The target was a flavin reductase from Micromonospora, possibly a single domain of it: MRRPHLPLRPLWICAACARPWPCGEARVDLVRRYADDPAGLAGHLAGLLREATTDLDWICPEPPDPATIRRRFLGWSERMRHG

The starting binder was a nanobody, numbered sequentially along its chain: EVQLVESGGGLVQPGGSLRLSCAASGRTSGITLLAWYRQAPGKGRELVAGINRRGIPRYADSVKGRFTISRDNAKNTLYLQMNSLRPEDTAVYYCVALFKVPGPDPSVPFPFKHYWGQGTLVTVSS

The predicted pose of the binder on its target:
Amino acid sequence: MRRPHLPLRPLWICAACARPWPCGEARVDLVRRYADDPAGLAGHLAGLLREATTDLDWICPEPPDPATIRRRFLGWSERMRHG
Amino acid sequence: EVQLVESGGGLVQPGGSLRLSCAASGRTSGITLLAWYRQAPGKGRELVAGINRRGIPRYADSVKGRFTISRDNAKNTLYLQMNSLRPEDTAVYYCVALFKVPGPDPSVPFPFKHYWGQGTLVTVSS
Repeated sequence: MRRPHLPLRPLWICAACARPWPCGEARVDLVRRYADDPAGLAGHLAGLLREATTDLDWICPEPPDPATIRRRFLGWSERMRHG
Repeated sequence: EVQLVESGGGLVQPGGSLRLSCAASGRTSGITLLAWYRQAPGKGRELVAGINRRGIPRYADSVKGRFTISRDNAKNTLYLQMNSLRPEDTAVYYCVALFKVPGPDPSVPFPFKHYWGQGTLVTVSS
């Protein structure tokens, strides 16, 4: 059975592979799970972006850069839908 | 460059209290978060409580109102006061220190270096 690639809060690294979440495996799993519901995936990722922004703001000396964190959570999913 | 040593774990009955300590030594001036994680047998690690550089604490929902995190800056020591303990609080408790480091990886906007203690076992059982 494959280990789940879920975020370890508040760091937002992958609990299975320790890479920044969403890692490559998490992205594949999400695309597969939402194959028939791309709006649902976008909404889910937007919620996680909000949670991650709050957590990272708490642990960092300065707020996360909005463009960078948005790209991390949302930018890849638009490419996967068009690919 | 940072050493963390936990103490204060042990066996306690449900409803009891324990106070965990974590002594930090070495280069501690760059720490951005001090935290307690726990890992129960067969489960993943979870955040219990943390306190950031500004002294702002956060708690897991499961421990709010029962656990209190605090820090003694003069002694470089992190504490976790655990009250109203339950069997589900049984776990190895780890002290963790996070540092923000410069990093070349653009996919990680806040690269961190983290140091973990060896853990202290808390058992809540009749």

None of these binders was made or assayed; every structure and outcome is a prediction.

## Trial 1: G50L and V108M

The replacements G50L in CDR2 and V108M in CDR3 were together predicted to be harmful. In the starting binder, G50 only grazed target W58, and V108 had no consistent partner. The variant could not be placed on the target with confidence, so no new contacts were available to explain the decline. The starting design remained the incumbent.

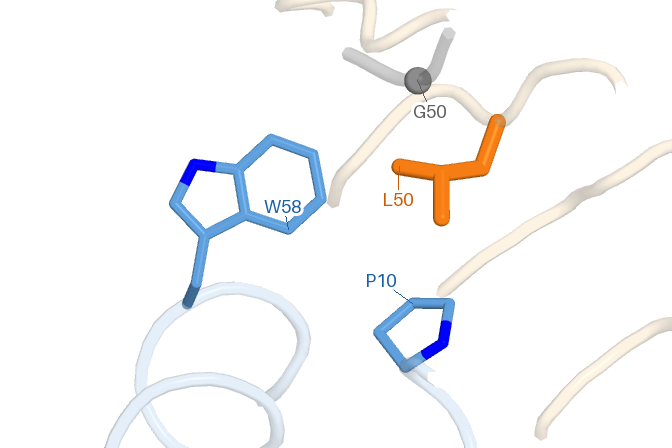
G50L is shown near target P10 and W58, with the old side chain in gray, the new one in orange and target residues in blue. Here and below, any dashes link polar atoms that lie close in one sampled model; only those that persist from model to model count as bonds in the text.

## Trial 2: S107D

S107D, in CDR3, was predicted to be harmless but brought no gain, and it was not kept. The serine had brushed target R72, while the aspartate found no lasting contact. An acid can pair with arginine, but in this model of the loop no such pair formed.

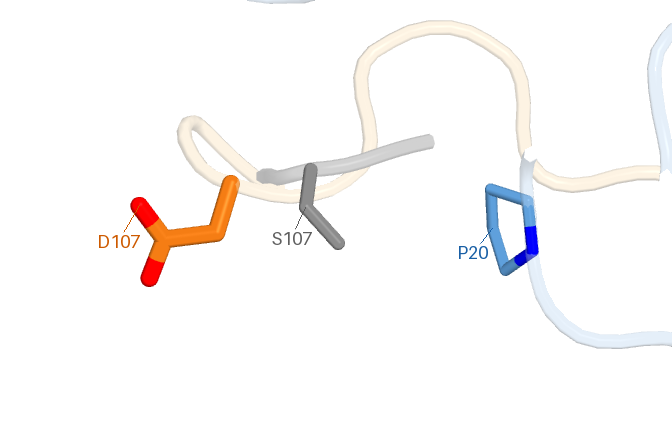
S107D is shown with target P20.

## Trial 3: P111T

The CDR3 replacement P111T was far superior by the score and became the incumbent. Proline had made no consistent contact, whereas threonine rested against target P20. Other parts of the loop engaged too: binder P104 met target P20, and binder S107 and V108 met target R72. Proline restricts the backbone, so removing it may have let the whole loop settle against this surface.

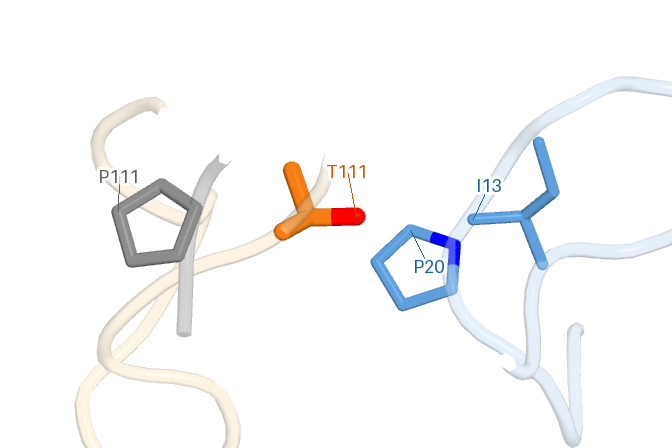
P111T is shown with target I13 and P20.

## Trial 4: T32N and T111S

Combining T32N in CDR1 with T111S in CDR3 was predicted to be harmful, and the incumbent stayed. Binder position 32 traded packing against target I59 for a hydrogen bond to its backbone. Binder S111 only skimmed target I13 and P20, where threonine had sat against P20, and binder S107 left target R72. Threonine's methyl group may have mattered against the proline ring, though the two replacements were not separated.

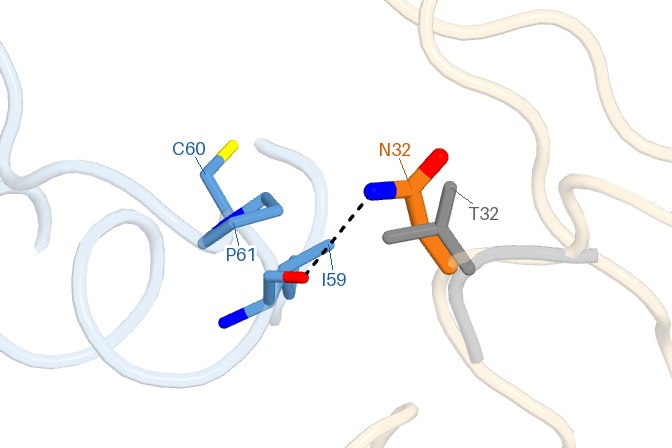
T32N is shown with target I59, C60 and P61.

## Trial 5: V108L and F110V

The CDR3 pair V108L and F110V was far inferior by the score and was discarded. Leucine kept the contacts of binder V108 with target P20 and R72, although neighbouring S107 lost R72. Binder F110 had lain across target C60, P63 and P64, and valine held none of them. Losing a broad ring from this nonpolar patch seemed the likelier cause, but it was not tested alone.

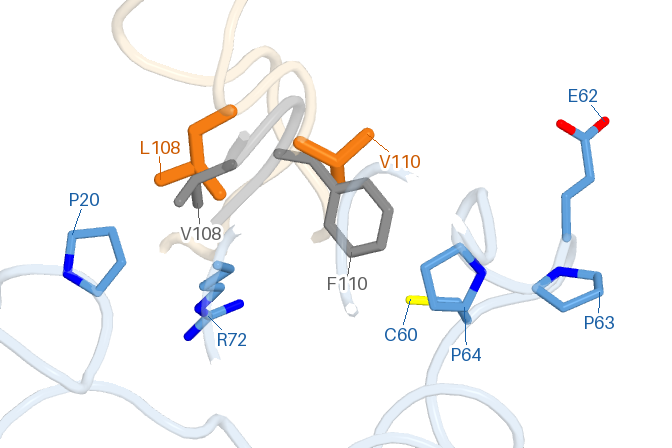
V108L and F110V are shown with target P20, C60, E62, P63, P64 and R72.

## Trial 6: V108D and K113Y

V108D and K113Y, both in CDR3, were predicted to be very harmful together, so neither was kept. Binder position 113 had no regular partner before or after. Binder D108 stayed against target P20 and formed a salt bridge with target R72, while binder T32 gained target P61. However, binder P104 came off target P20, and binder F112 came off target L11. The new charge pair may have been poor compensation for that nonpolar packing.

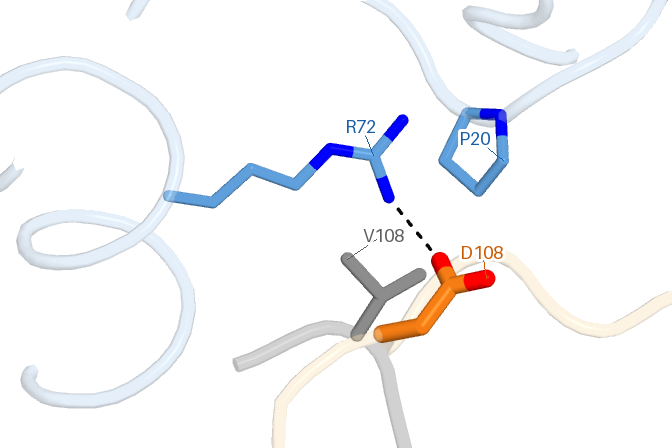
V108D is shown with target P20 and R72.

## Trial 7: P57E

P57E, in CDR2, was about level with the incumbent by the score and was not adopted. Proline and glutamate alike barely reached target W58, suggesting that this side chain contributed little. Binder S107 lost its contact with target R72, here at no evident cost.

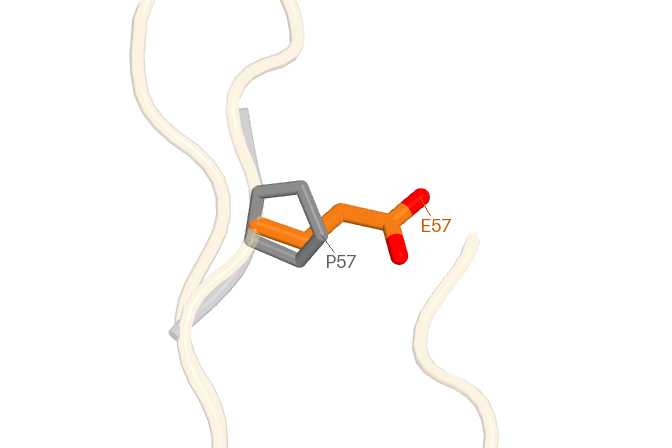
P57E is shown with no target residue close enough to be drawn.

## Trial 8: I51F and P109I

I51F in CDR2 with P109I in CDR3 was inferior by the score, leaving the incumbent in place. Binder position 51 stayed at the fringe of target W58, and I109 lay against target T68 as proline had. Elsewhere, binder L33 gained target P10 while binder H114 lost target L11. These small exchanges did not clearly explain the result.

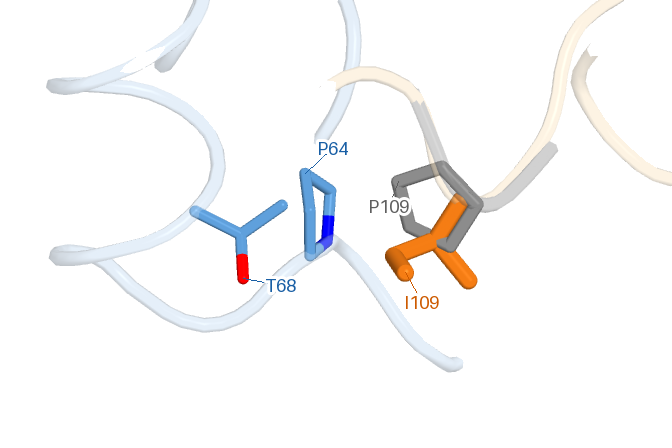
P109I is shown with target P64 and T68.

## Trial 9: I51A and P109F

At the same positions, I51A and P109F were predicted to be harmful and were set aside. Alanine still only grazed target W58, while phenylalanine extended from target T68 to R71. Binder T32, K100 and F110 gained target P61, C60 and L56, respectively, and binder S107 lost target R72. Wider contact thus failed to make a better design, and the contacts offered no clear reason.

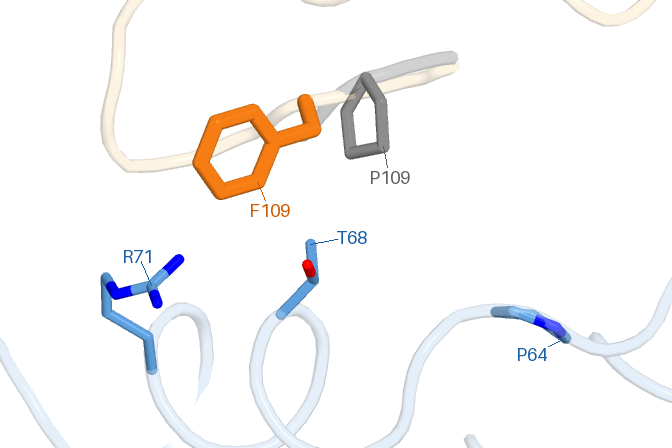
P109F is shown with target P64, T68 and R71.

## Trial 10: P109L

P109L alone was inferior by the score, so the proline stayed. Leucine preserved the contact with target T68, while binder S107 again slipped from target R72. Every variant lacking P109 had now fared worse despite reaching T68, and this one isolated the position. Proline's rigidity plausibly supported a useful CDR3 shape here, in contrast to position 111.

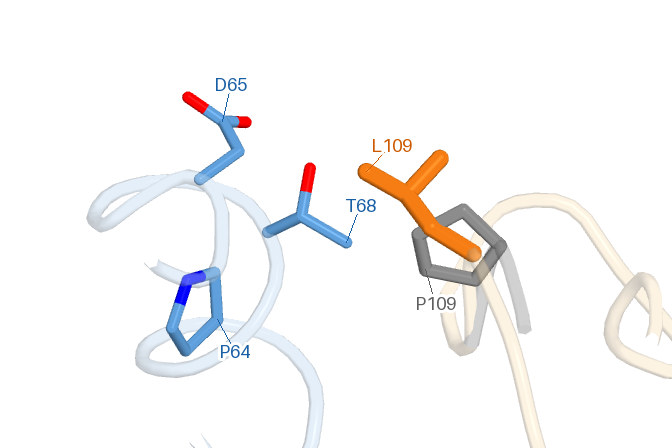
P109L is shown with target P64, D65 and T68.

## Trial 11: N52S

The CDR2 replacement N52S was predicted to be harmless, though it did not displace the incumbent. Asparagine had both leaned on target W58 and hydrogen-bonded to its backbone; serine kept only the packing. Binder framework residue L47 gained contact with the same tryptophan, and binder S107 lost target R72. The hydrogen bond appeared dispensable, at least with a small polar substitute.

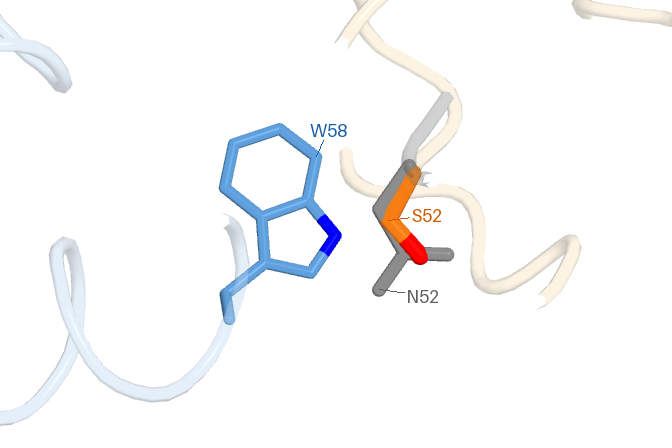
N52S is shown with target W58.

## Trial 12: N52L and P57M

Together, N52L and P57M in CDR2 were predicted to be harmful and were dropped. Leucine lay against target W58 and I59 but could not supply asparagine's hydrogen bond, and methionine remained peripheral to W58. The backbone of binder I56 also lost its hydrogen bond to target W58, and binder H114 lost target L11. Giving up both bonds around the tryptophan may have cost more than the added packing returned.

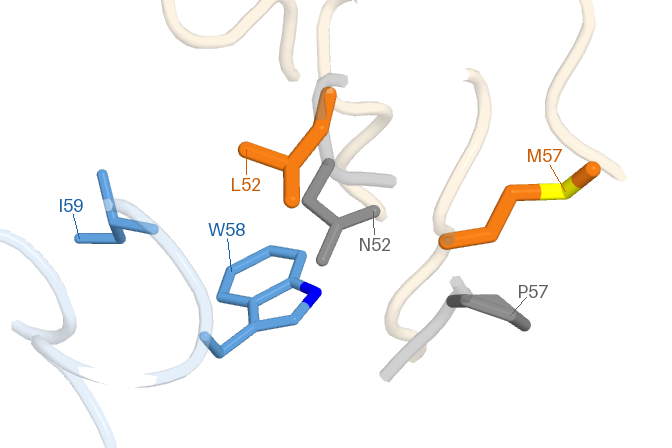
N52L and P57M are shown with target W58 and I59.

## Trial 13: L33I

L33I, in CDR1, was inferior by the score, and leucine was retained. Both isomers nestled against target W58 and I59, so the contacts did not account for the difference. Isoleucine branches closer to the backbone and may have fitted this hydrophobic spot less comfortably.

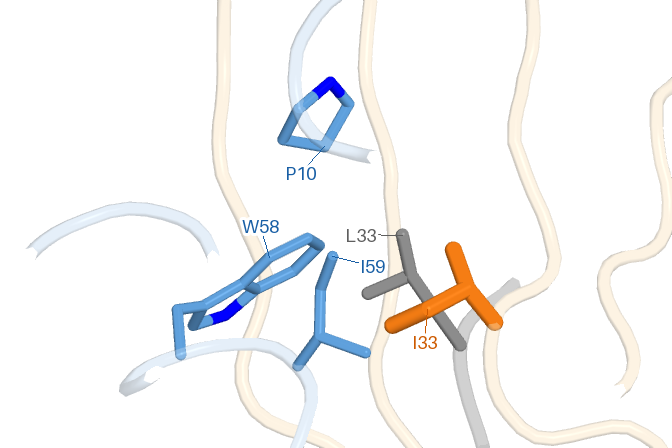
L33I is shown with target P10, W58 and I59.

## Trial 14: L98A and S107D

The CDR3 replacements L98A and S107D were predicted to be very helpful, and both joined P111T in the incumbent. Alanine kept leucine's contact with target L11 but gave up target I59, while binder L33 gained target P10 and L11. Binder S107 had rested against target R71 and R72; aspartate stayed on R71 and formed a salt bridge with it. The salt bridge between binder R58 and target D55 was lost.

S107D alone had made no difference before P111T, so the altered loop may have positioned the acid better. Alternatively, the smaller A98 may have let the surfaces fit more closely. The trial could not apportion the credit.

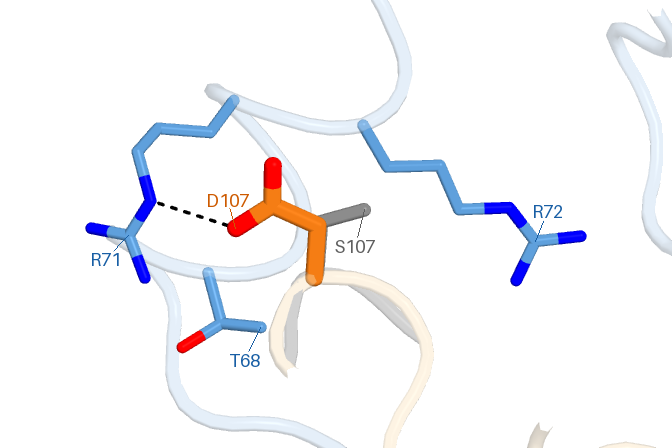
S107D is shown with target T68, R71 and R72.

## Trial 15: G50L and R58Y

G50L with R58Y, both in CDR2, was inferior by the score and was not carried forward. Leucine reached target P10 and W58, where glycine had hardly made contact, and tyrosine lay against target W58 as arginine had. Meanwhile binder L33 lost target P10, L11 and W58, suggesting that the new bulk crowded it out. Both variants containing G50L fared worse, although neither isolated it.

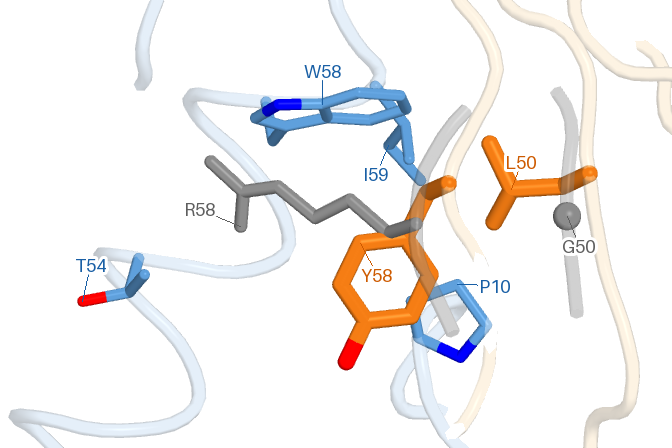
G50L and R58Y are shown with target P10, T54, W58 and I59.

## Trial 16: I56L and F110S

I56L in CDR2 and F110S in CDR3 were predicted to be harmless as a pair, and the incumbent stood. Binder position 56 kept its hydrogen bond to target W58, as suited a bond made by the backbone. Serine lost phenylalanine's contacts with target C60 and P64, while binder K100 picked up C60. This tempered the reading of trial 5: the ring was not indispensable, and the cost of removing it perhaps depended on the substitute or the surrounding sequence.

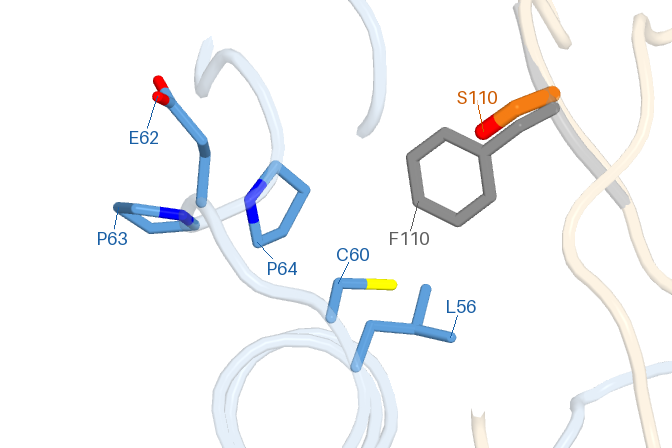
F110S is shown with target L56, C60, E62, P63 and P64.

## Trial 17: R53S and H114P

R53S in CDR2 with H114P in CDR3 was superior by the score and became the incumbent. Arginine had lacked a stable partner, and serine just brushed target P61. Proline lay against target I13, as histidine had. The larger changes were nearby: binder R54 gained a hydrogen bond to the backbone of target P61, and binder F110 gained target L56 and I69, while binder F112 lost target C60. Either replacement may have acted by repositioning its neighbours.

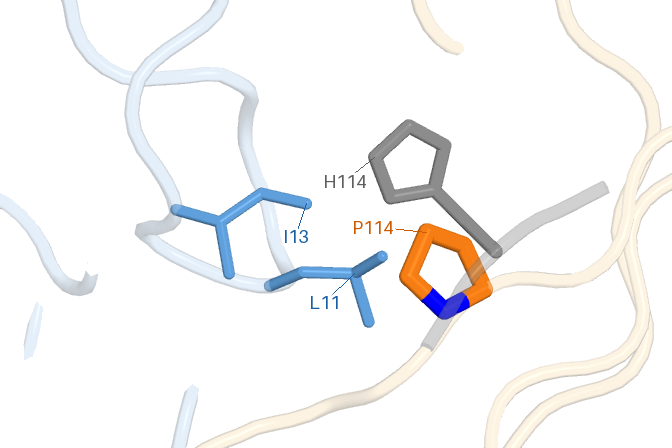
H114P is shown with target L11 and I13.

## The best design and what the target favored

The best design carried R53S, L98A, S107D, P111T and H114P. It was far superior to the start by the score, and its interface was modelled with confidence.

Its sequence was: EVQLVESGGGLVQPGGSLRLSCAASGRTSGITLLAWYRQAPGKGRELVAGINSRGIPRYADSVKGRFTISRDNAKNTLYLQMNSLRPEDTAVYYCVAAFKVPGPDPDVPFTFKPYWGQGTLVTVSS

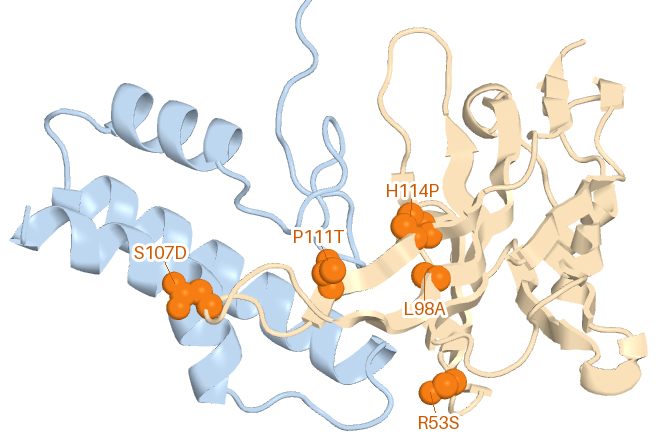
The whole final complex is shown with the target in pale blue, the binder in pale orange and the side chains that differ from the start as orange spheres.

The predictions favored a binder that covered the target's hydrophobic surface around P10, L11, W58 and I59. Binder L33 spanned those residues, supported by F112 and a small A98, while framework residues Y37, L47 and W116 covered target L8 through P10. Binder N52, R54 and the backbone of I56 added hydrogen bonds along the stretch from target W58 to P61, with serine tolerated at position 52 and leucine at 56.

In CDR3, the predictions favored threonine at 111, joining P104 and V108 against target P20, and proline at 109 against target T68. The best design also placed an acid at 107, paired with target R71 and R79, and a proline at 114 against target I13, though each arrived with another replacement. Binder F110 covered the nonpolar patch around target C60 and P64 but was replaceable in one setting.

The predictions argued against isoleucine at binder position 33 and against replacing P109. Less certainly, because the replacements came in pairs, they disfavored bulk at 50, leucine at 52, changes to V108, valine at 110 and serine at 111. An extra contact or salt bridge did not by itself signal a better design; each predicted improvement came with new packing by other binder residues as well.